The target is Enhancer of rudimentary, from Mucorales.

Target sequence: MGNHTILLLQAHPGQSSRTYFDFPTESEAMDHIAGLYEVRLAKENPNAGQVQYRAEDLFRFIDTYKEFVALVFDPNALTYQPRDKDWIKDRLIAHFSGQQAEELPPVNQQPRYNSSHHQRRRRH

Starting nanobody binder, numbered sequentially along the chain: QVQLQESGGGLVQAGGSLRLSCVASGRTRKRRPLVWFRQAPGKERKFVAAIYSNQSDYAESVKGRFTISRDNAKNTVHLQMNSLKPEDTAVYYCHSGMYASGSYYWGKGTQVTVSS

The predicted pose of the binder on its target:
Amino acid sequence: MGNHTILLLQAHPGQSSRTYFDFPTESEAMDHIAGLYEVRLAKENPNAGQVQYRAEDLFRFIDTYKEFVALVFDPNALTYQPRDKDWIKDRLIAHFSGQQAEELPPVNQQPRYNSSHHQRRRRH
Amino acid sequence: QVQLQESGGGLVQAGGSLRLSCVASGRTRKRRPLVWFRQAPGKERKFVAAIYSNQSDYAESVKGRFTISRDNAKNTVHLQMNSLKPEDTAVYYCHSGMYASGSYYWGKGTQVTVSS
């Protein structure tokens, strides 16, 4: 029995932007949230050789949503617990820390780029 | 660091099928996004399909004809291309995005040529 998680998302005020996704675990829900952003970055930067982002960039993406809620099943209470954007951001930090240990060499970190210097989107 | 290698391209008649593969090696992440792009001669790279978490996304021009899938046991993503048209002629690239602090990586591409 895992922590089944439902994401309730609304990107814009219009009701046509309402959607939901369900996942067997919180970890899979966090992967989905990161994937939403990363696929958007790829679509927006089709000719970029390399694009990096910071957690703050993902958090700003989440903040553009009108609604962004996780309902996480609590097997002890047999109910779903609503979690807001701040909870989700904290869980994403923990999730990325686990994945970073798998992805980075022990010795080196990849360079980072501050989004305030404008380059999530580039044109030639 | 992640190495990506595409395969499965070739020459095919219109209406035919091809199956592309993208194999990731090196330090890799569970369920990371993988995106297929294509680039026709003299044109910009264009989005084709993506797989991430339990979701798939497709460009409108390939919807219903192409299917993206993942084989976690082999760390491989496939693009099944059916009902191919001459307009599908391009070099197909796979692309692996990273979470929070990662970098995008591109494969070398695989040529698909659809003859009329």
């Amino acid at each position: 029995m895992g922590n089944h998680t439902i994401l309730l998302l609304q990107a814009h005020p219009g009701q046509s932007s309402r959607t939901y996704f369900d996942f067997p675990t919180e970890s899979e829900a966090m992967d989905h949230i990161a994937g939403l952003y990363e696929v958007r970055l790829a679509k927006e930067n089709p000719n970029a050789g390399q694009v990096q982002y910071r957690a703050e960039d993902l958090f700003r993406f989440i903040d553009t949503y009108k609604e962004f809620v996780a309902l996480v099943f609590d097997p002890n209470a047999l109910t779903y617990q609503p979690r807001d954007k701040d909870w989700i951001k904290d869980r994403l930090i923990a999730h990325f820390s686990g994945q970073q240990a798998e992805e980075l060499p022990p010795v080196n970190q990849q360079p980072r780029y501050n989004s305030s210097h404008h380059q999530r989107r580039r044109r030639h | 660091q992640v190495q990506l290698q595409e395969s499965g391209g070739g020459l095919v008649q219109a209406g035919g099928s091809l199956r592309l593969s993208c194999v990731a090696s090196g330090r890799t992440r569970k369920r990371r996004p993988l995106v297929w792009f294509r680039q026709a001669p003299g044109k910009e790279r264009k989005f084709v399909a993506a797989i991430y978490s339990n979701q798939s996304d497709y460009a409108e021009s390939v919807k219903g004809r192409f299917t993206i899938s993942r084989d976690n046991a082999k760390n491989t993503v496939h693009l099944q291309m059916n009902s191919l048209k001459p307009e599908d002629t391009a070099v197909y690239y796979c692309h692996s995005g990273m979470y929070a602090s990662g970098s995008y990586y591109w494969g070398k591409g695989t040529q698909v040529t659809v003859s009329s």

All structures and changes in binding described here are computed predictions, not measurements.

## Trial 1

Grafting D57->K and G102->S onto the starting binder is predicted to loosen its grip greatly. Binder D57 in CDR2 forms a salt bridge with target K43, while G102 in CDR3 only grazes the target. The variant cannot be placed reliably, but lysine facing lysine is a plausible cause. The starting design remains the parent sequence.

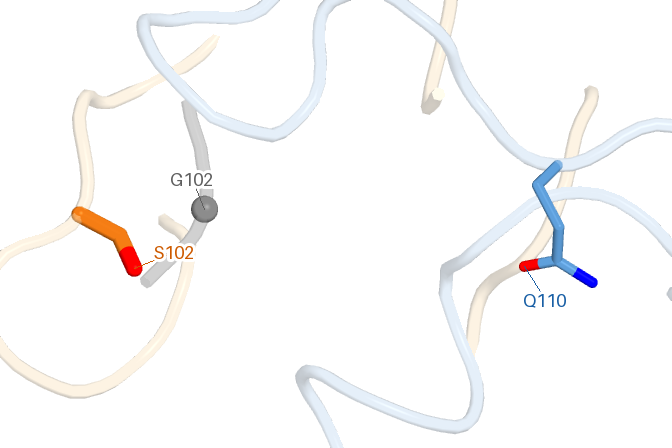
G102->S near target Q110, with the old side chain gray, the new one orange and target residues blue. Throughout, dashed lines are the polar contacts of just the one model drawn; a bond that most other predictions lack is treated as absent in the text.

## Trial 2

Following Y52->E, the complex shows impaired predicted binding, and the substitution is dropped. Binder Y52 in CDR2 lies against target H32, G35, L36 and V39. No dependable structure emerges for the variant, but a charge may be costly on this largely nonpolar helix face.

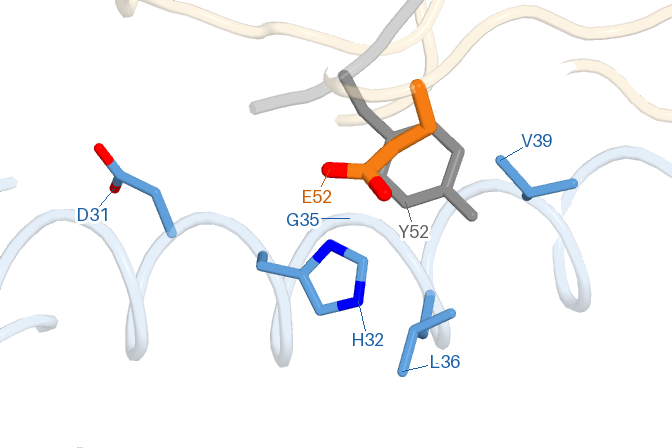
Y52->E with target D31, H32, G35, L36 and V39.

## Trial 3

For the M98->D and S101->R variant, the modelled interface binds much better, and it becomes the parent sequence. In CDR3, D98 gives up methionine's contact with target E103, and R101, like serine, only brushes target Q52 and Q100. Neither explains the gain directly. The binder shifts, however, and its Y99 and A100 form backbone hydrogen bonds with target Y53 and Q52. A better-seated loop may outweigh the contacts lost with target Q50 and F96.

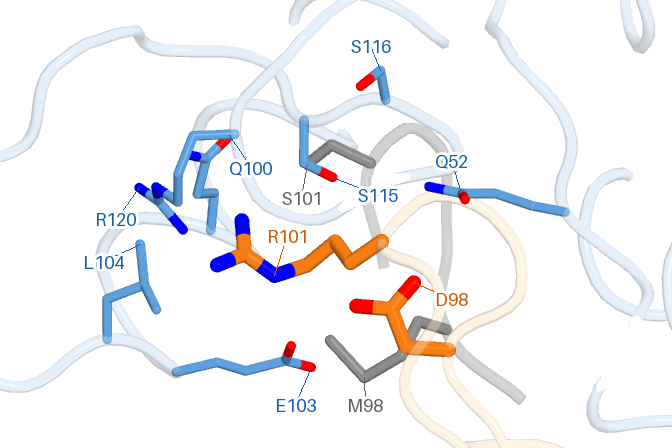
M98->D and S101->R with target Q52, Q100, E103 and L104.

## Trial 4

With A50->V and N54->I in CDR2, the predicted binding outlook is negative, and neither is kept. Valine sits less snugly against target V39 than alanine does. Isoleucine loses asparagine's hydrogen bond to the target D22 backbone and most of its contact with F23. Binder S53 also leaves target H32, so the added bulk may unseat CDR2.

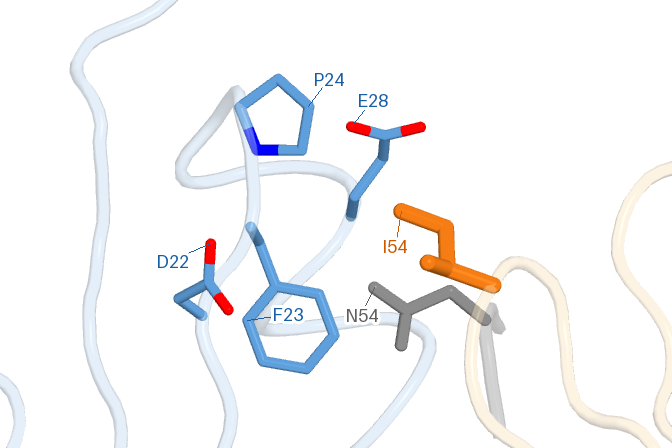
N54->I with target D22, F23, P24 and E28.

## Trial 5

By the model's reckoning, the Y52->H and Y99->R variant is a much weaker binder than the parent sequence, which stands. Binder H52 keeps tyrosine's contacts and adds a hydrogen bond to the target H32 backbone. Binder R99 gains salt bridges with target D31 and E38 but leaves L41 and Y53, and both backbone bonds gained in trial 3 disappear. The new charge pairs apparently cannot replace that seating of CDR3.

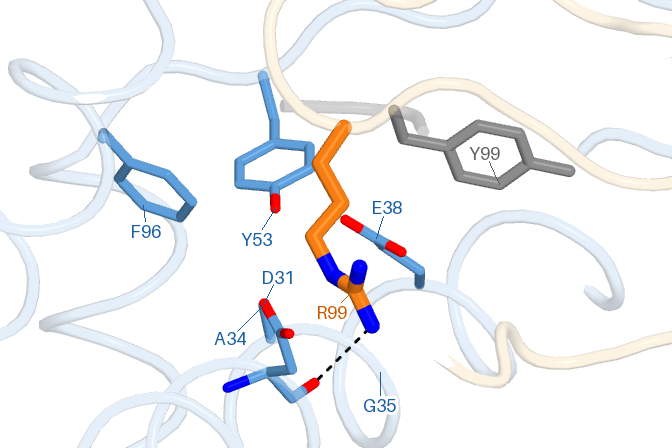
Y99->R with target D31, E38, Y53 and F96, the old binder laid onto the new pose.

## Trial 6

Following R31->S and G102->I, predicted binding is sharply reduced, and both are discarded. In CDR1, serine trades arginine's salt bridge with target E28 for a hydrogen bond to its backbone. Binder I102 adds almost no contact. CDR2 loses contacts with target H32, G35 and V39 as the binder moves, which may account for the decline.

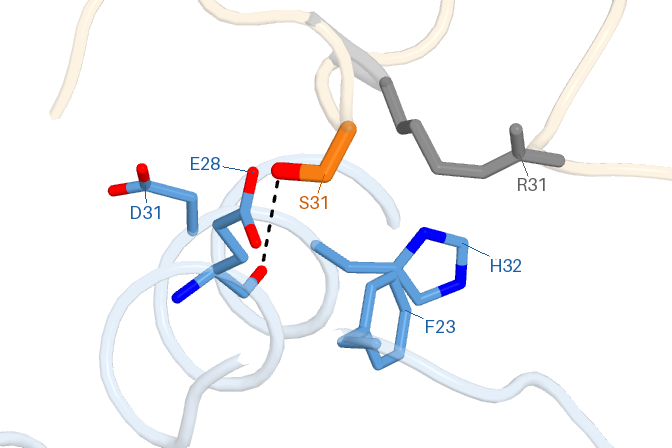
R31->S with target F23, E28, D31 and H32, the old binder laid onto the new pose.

## Trial 7

Grafting S53->H onto the parent sequence loosens its predicted grip, so serine stays. Histidine preserves the hydrogen bond to target H32 and also reaches F21. The binder repositions, however, and CDR3 loses its backbone bonds to target Q52 and Y53. A ring here may be accommodated only at a cost elsewhere.

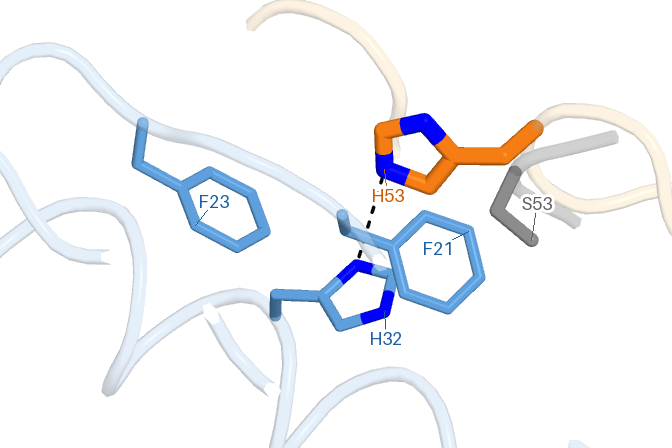
S53->H with target F21, F23 and H32, the old binder laid onto the new pose.

## Trial 8

Following R29->H and R101->Q, the complex shows essentially unchanged predicted binding, and the parent sequence is retained. In CDR1, H29 replaces salt bridges to target D31 and E103 with a hydrogen bond to Q99. Binder Q101 loses arginine's faint contacts. Neither arginine appears essential at this stage.

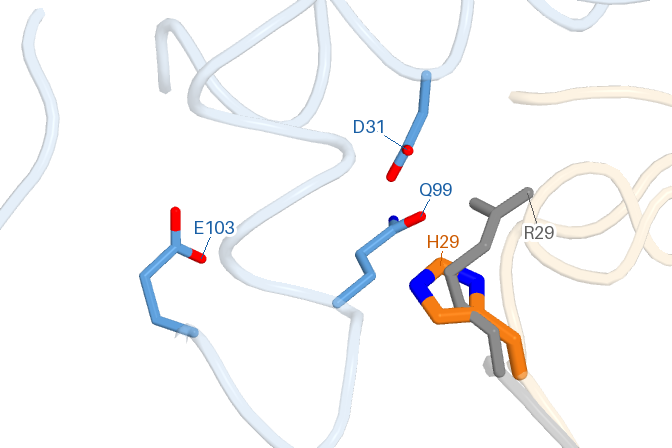
R29->H with target D31, Q99 and E103.

## Trial 9

For the G102->R variant, the modelled interface binds worse, and glycine is kept. Where glycine hardly meets the target, arginine hydrogen-bonds to the target Y53 backbone and lies against Y53, R54, A55 and F96. Meanwhile binder A50 and Y52 lose contact with target V39. Reaching the new patch from this position seems to pull CDR2 off the helix.

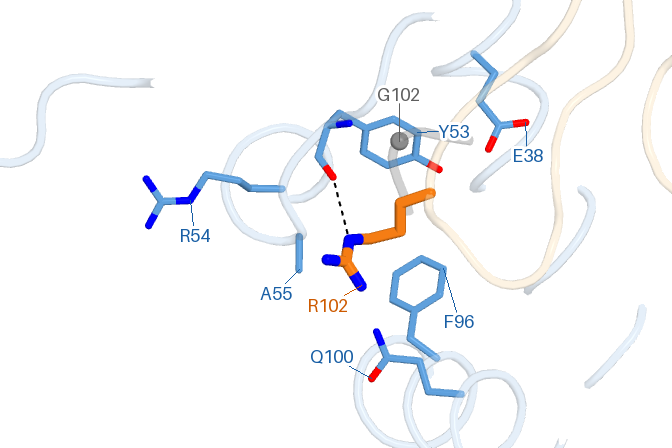
G102->R with target Y53, R54, A55 and F96, the old binder laid onto the new pose.

## Trial 10

With Y52->F and R101->Q, the predicted binding outlook is neutral, and the parent sequence is unchanged. Phenylalanine covers the same target residues as tyrosine, H32, G35, L36 and V39, suggesting that the hydroxyl contributes little. Binder Q101 remains peripheral, just skimming target Q52.

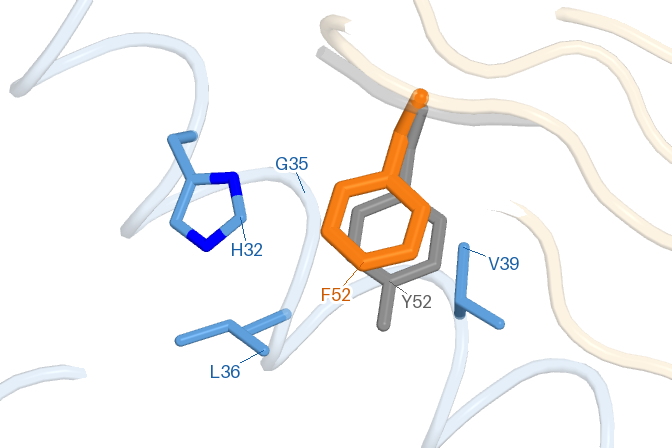
Y52->F with target H32, G35, L36 and V39, the old binder laid onto the new pose.

## Trial 11

By the model's reckoning, the S53->Y and R101->S variant binds more weakly than the parent sequence and is set aside. Binder Y53 abandons serine's hydrogen bond to target H32 and rests on F23 and E28. Binder S101 gains a backbone bond to target Q52. Together with trial 7, this suggests that position 53 suits a small polar residue.

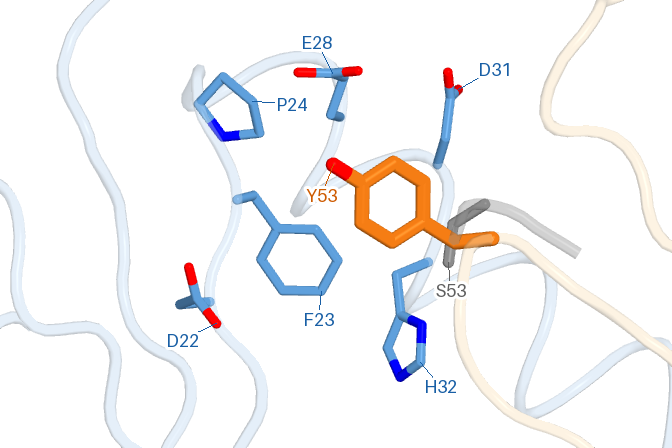
S53->Y with target F23, E28 and H32.

## Trial 12

Following A50->L and D57->V, predicted binding is greatly reduced, and neither is carried forward. The variant has no trustworthy modelled arrangement. Leucine may crowd target V39, where alanine fits closely, and valine cannot form aspartate's salt bridge with target K43. Both explanations agree with earlier trials, though neither substitution is tested alone.

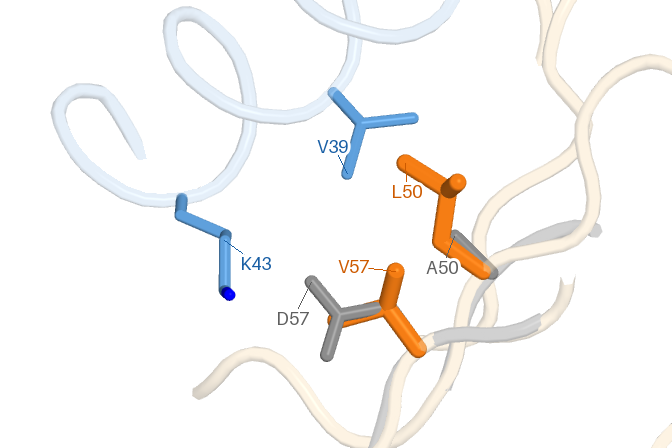
A50->L and D57->V with target V39 and K43, the variant laid onto the earlier design's pose.

## Trial 13

Grafting Y104->W onto the parent sequence leaves its predicted grip about the same, so tyrosine stays. Both CDR3 side chains lie on target G49 and V51, and both residues hydrogen-bond to the V51 backbone. Tryptophan also touches target Q50, without evident benefit.

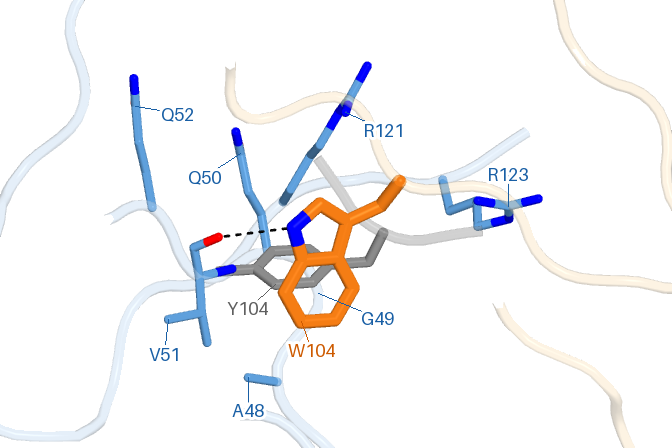
Y104->W with target G49, Q50 and V51.

## Trial 14

Following R32->Y, the complex shows improved predicted binding, and the variant becomes the parent sequence. This CDR1 position exchanges a salt bridge with target E103 for a hydrogen bond to the same residue. Binder R31, P33 and Y99 gain contacts with target Q99, G35 and V51, respectively. Tyrosine may help mainly by settling the surrounding loops.

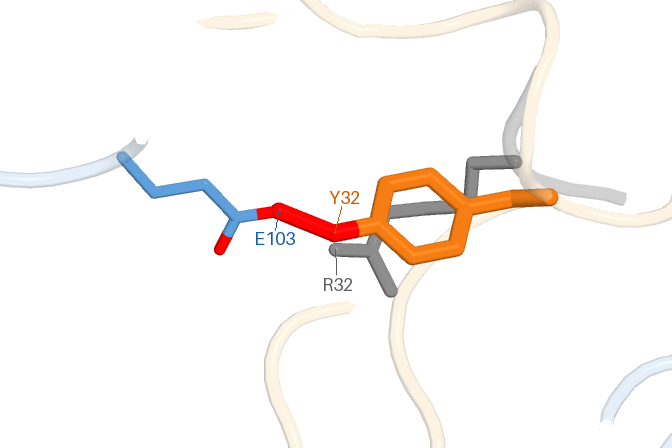
R32->Y with target E103.

## Trial 15

For the R31->K and Y52->R variant, the modelled interface binds far worse, and both are rejected. Binder K31 keeps contact with target D31 but loses Q99. Binder R52 forms salt bridges with target D31 and E38 while leaving L36 and V39, and binder S53 detaches from target H32. As in trial 5, pairing with these acids may draw a loop out of place.

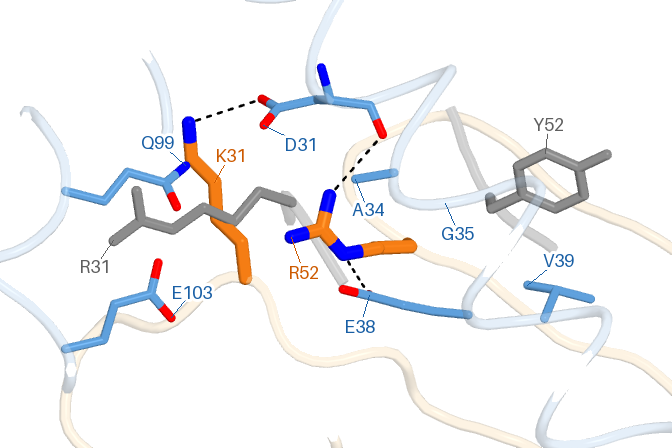
R31->K and Y52->R with target D31, G35, E38, V39 and Q99.

## Trial 16

With A100->F, the predicted binding outlook is positive, and the substitution joins the parent sequence. Phenylalanine keeps alanine's backbone bond to target Q52 and extends its contact from target Y53 to R54, A55 and F96. Binder R102 reached this patch in trial 9, but F100 does so with no loss of CDR2 contacts. Burying a ring between two target aromatics probably supplies the gain.

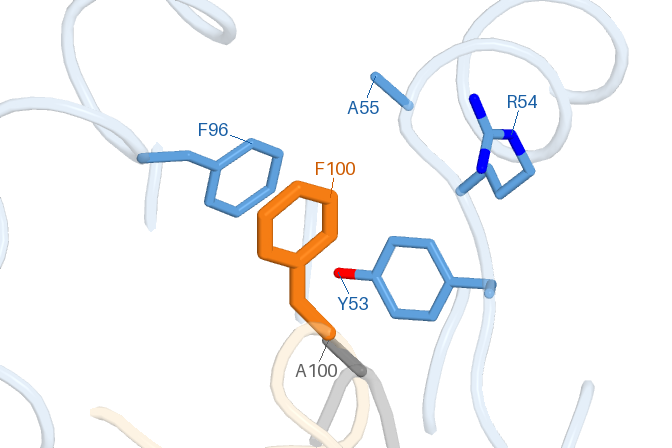
A100->F with target Y53, R54, A55 and F96.

## Trial 17

By the model's reckoning, the Y99->N and R101->N variant is a far weaker binder than the parent sequence, which is kept. Binder Y99 spans target E38, L41, A42, V51 and Y53, whereas asparagine touches only E38. Binder N101 loses the hydrogen bond that arginine now makes to the target F96 backbone. Losing the ring is the likelier cause, given trial 5, but the two effects are not separated.

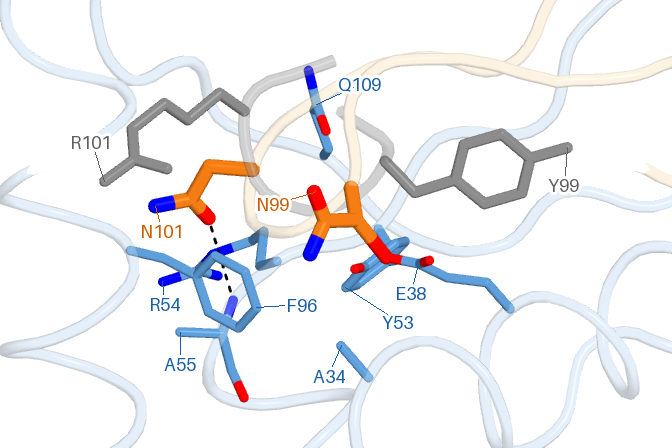
Y99->N and R101->N with target E38, Y53 and F96.

## Trial 18

Following Y52->N and Q55->D, predicted binding is enhanced, and both are kept. Binder N52 gives up target L36 and V39 but stays on G35 and hydrogen-bonds to both the side chain and backbone of H32. Binder D55, also in CDR2, retains glutamine's contact with target F21 but leaves H32. Well-placed neutral hydrogen bonds may compensate for the lost ring, although D55 could equally contribute.

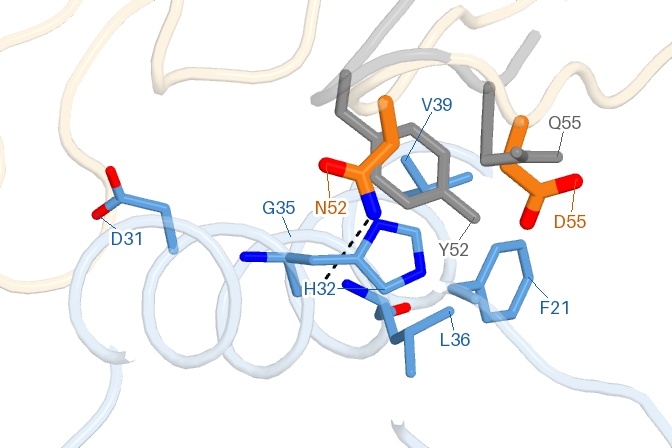
Y52->N and Q55->D with target F21, H32, G35, L36 and V39.

## Final design

The trial 18 variant is the best overall, with much stronger predicted binding than the start and a confidently modelled interface. It carries R32->Y, Y52->N, Q55->D, M98->D, A100->F and S101->R.

Final sequence: QVQLQESGGGLVQAGGSLRLSCVASGRTRKRYPLVWFRQAPGKERKFVAAINSNDSDYAESVKGRFTISRDNAKNTVHLQMNSLKPEDTAVYYCHSGDYFRGSYYWGKGTQVTVSS

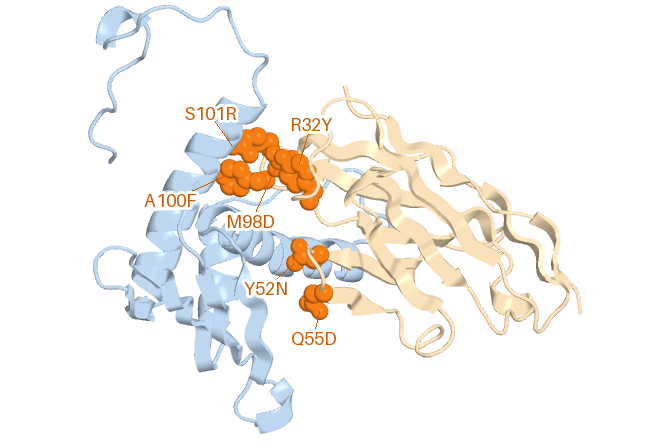
The final complex, with the target pale blue, the binder pale orange and side chains that differ from the start as orange spheres.

## What the predictions favor

In CDR3, the predictions favor aromatic residues at binder positions 99 and 100. Y99 covers target L41, A42, V51 and Y53, and F100 covers Y53, A55 and F96 while its backbone bonds to Q52. Glycine is preferred at binder position 102. Position 104 accepts tyrosine or tryptophan, and position 101 has tolerated glutamine. Binder D98 ends up near like charges, target E38 and E103, so its own value is uncertain.

In CDR2, they favor alanine at 50 against target V39, serine at 53 bonded to target H32, and aspartate at 57 paired with target K43. Position 52 takes an uncharged residue, either tyrosine, phenylalanine or, alongside D55, asparagine. In CDR1, tyrosine is favored at 32, and R31 is best retained near the target's acidic residues. Framework F37 and F47 complete the interface against target A42, P46 and K43, though neither is varied.

The predictions argue against a charge at binder position 52, extra bulk at 50, 53 or 102, and removal of D57 or Y99, with much of this evidence coming from paired substitutions. New salt bridges or added contacts are not favored when they displace CDR2 from the target helix or CDR3 from target Q52 and Y53.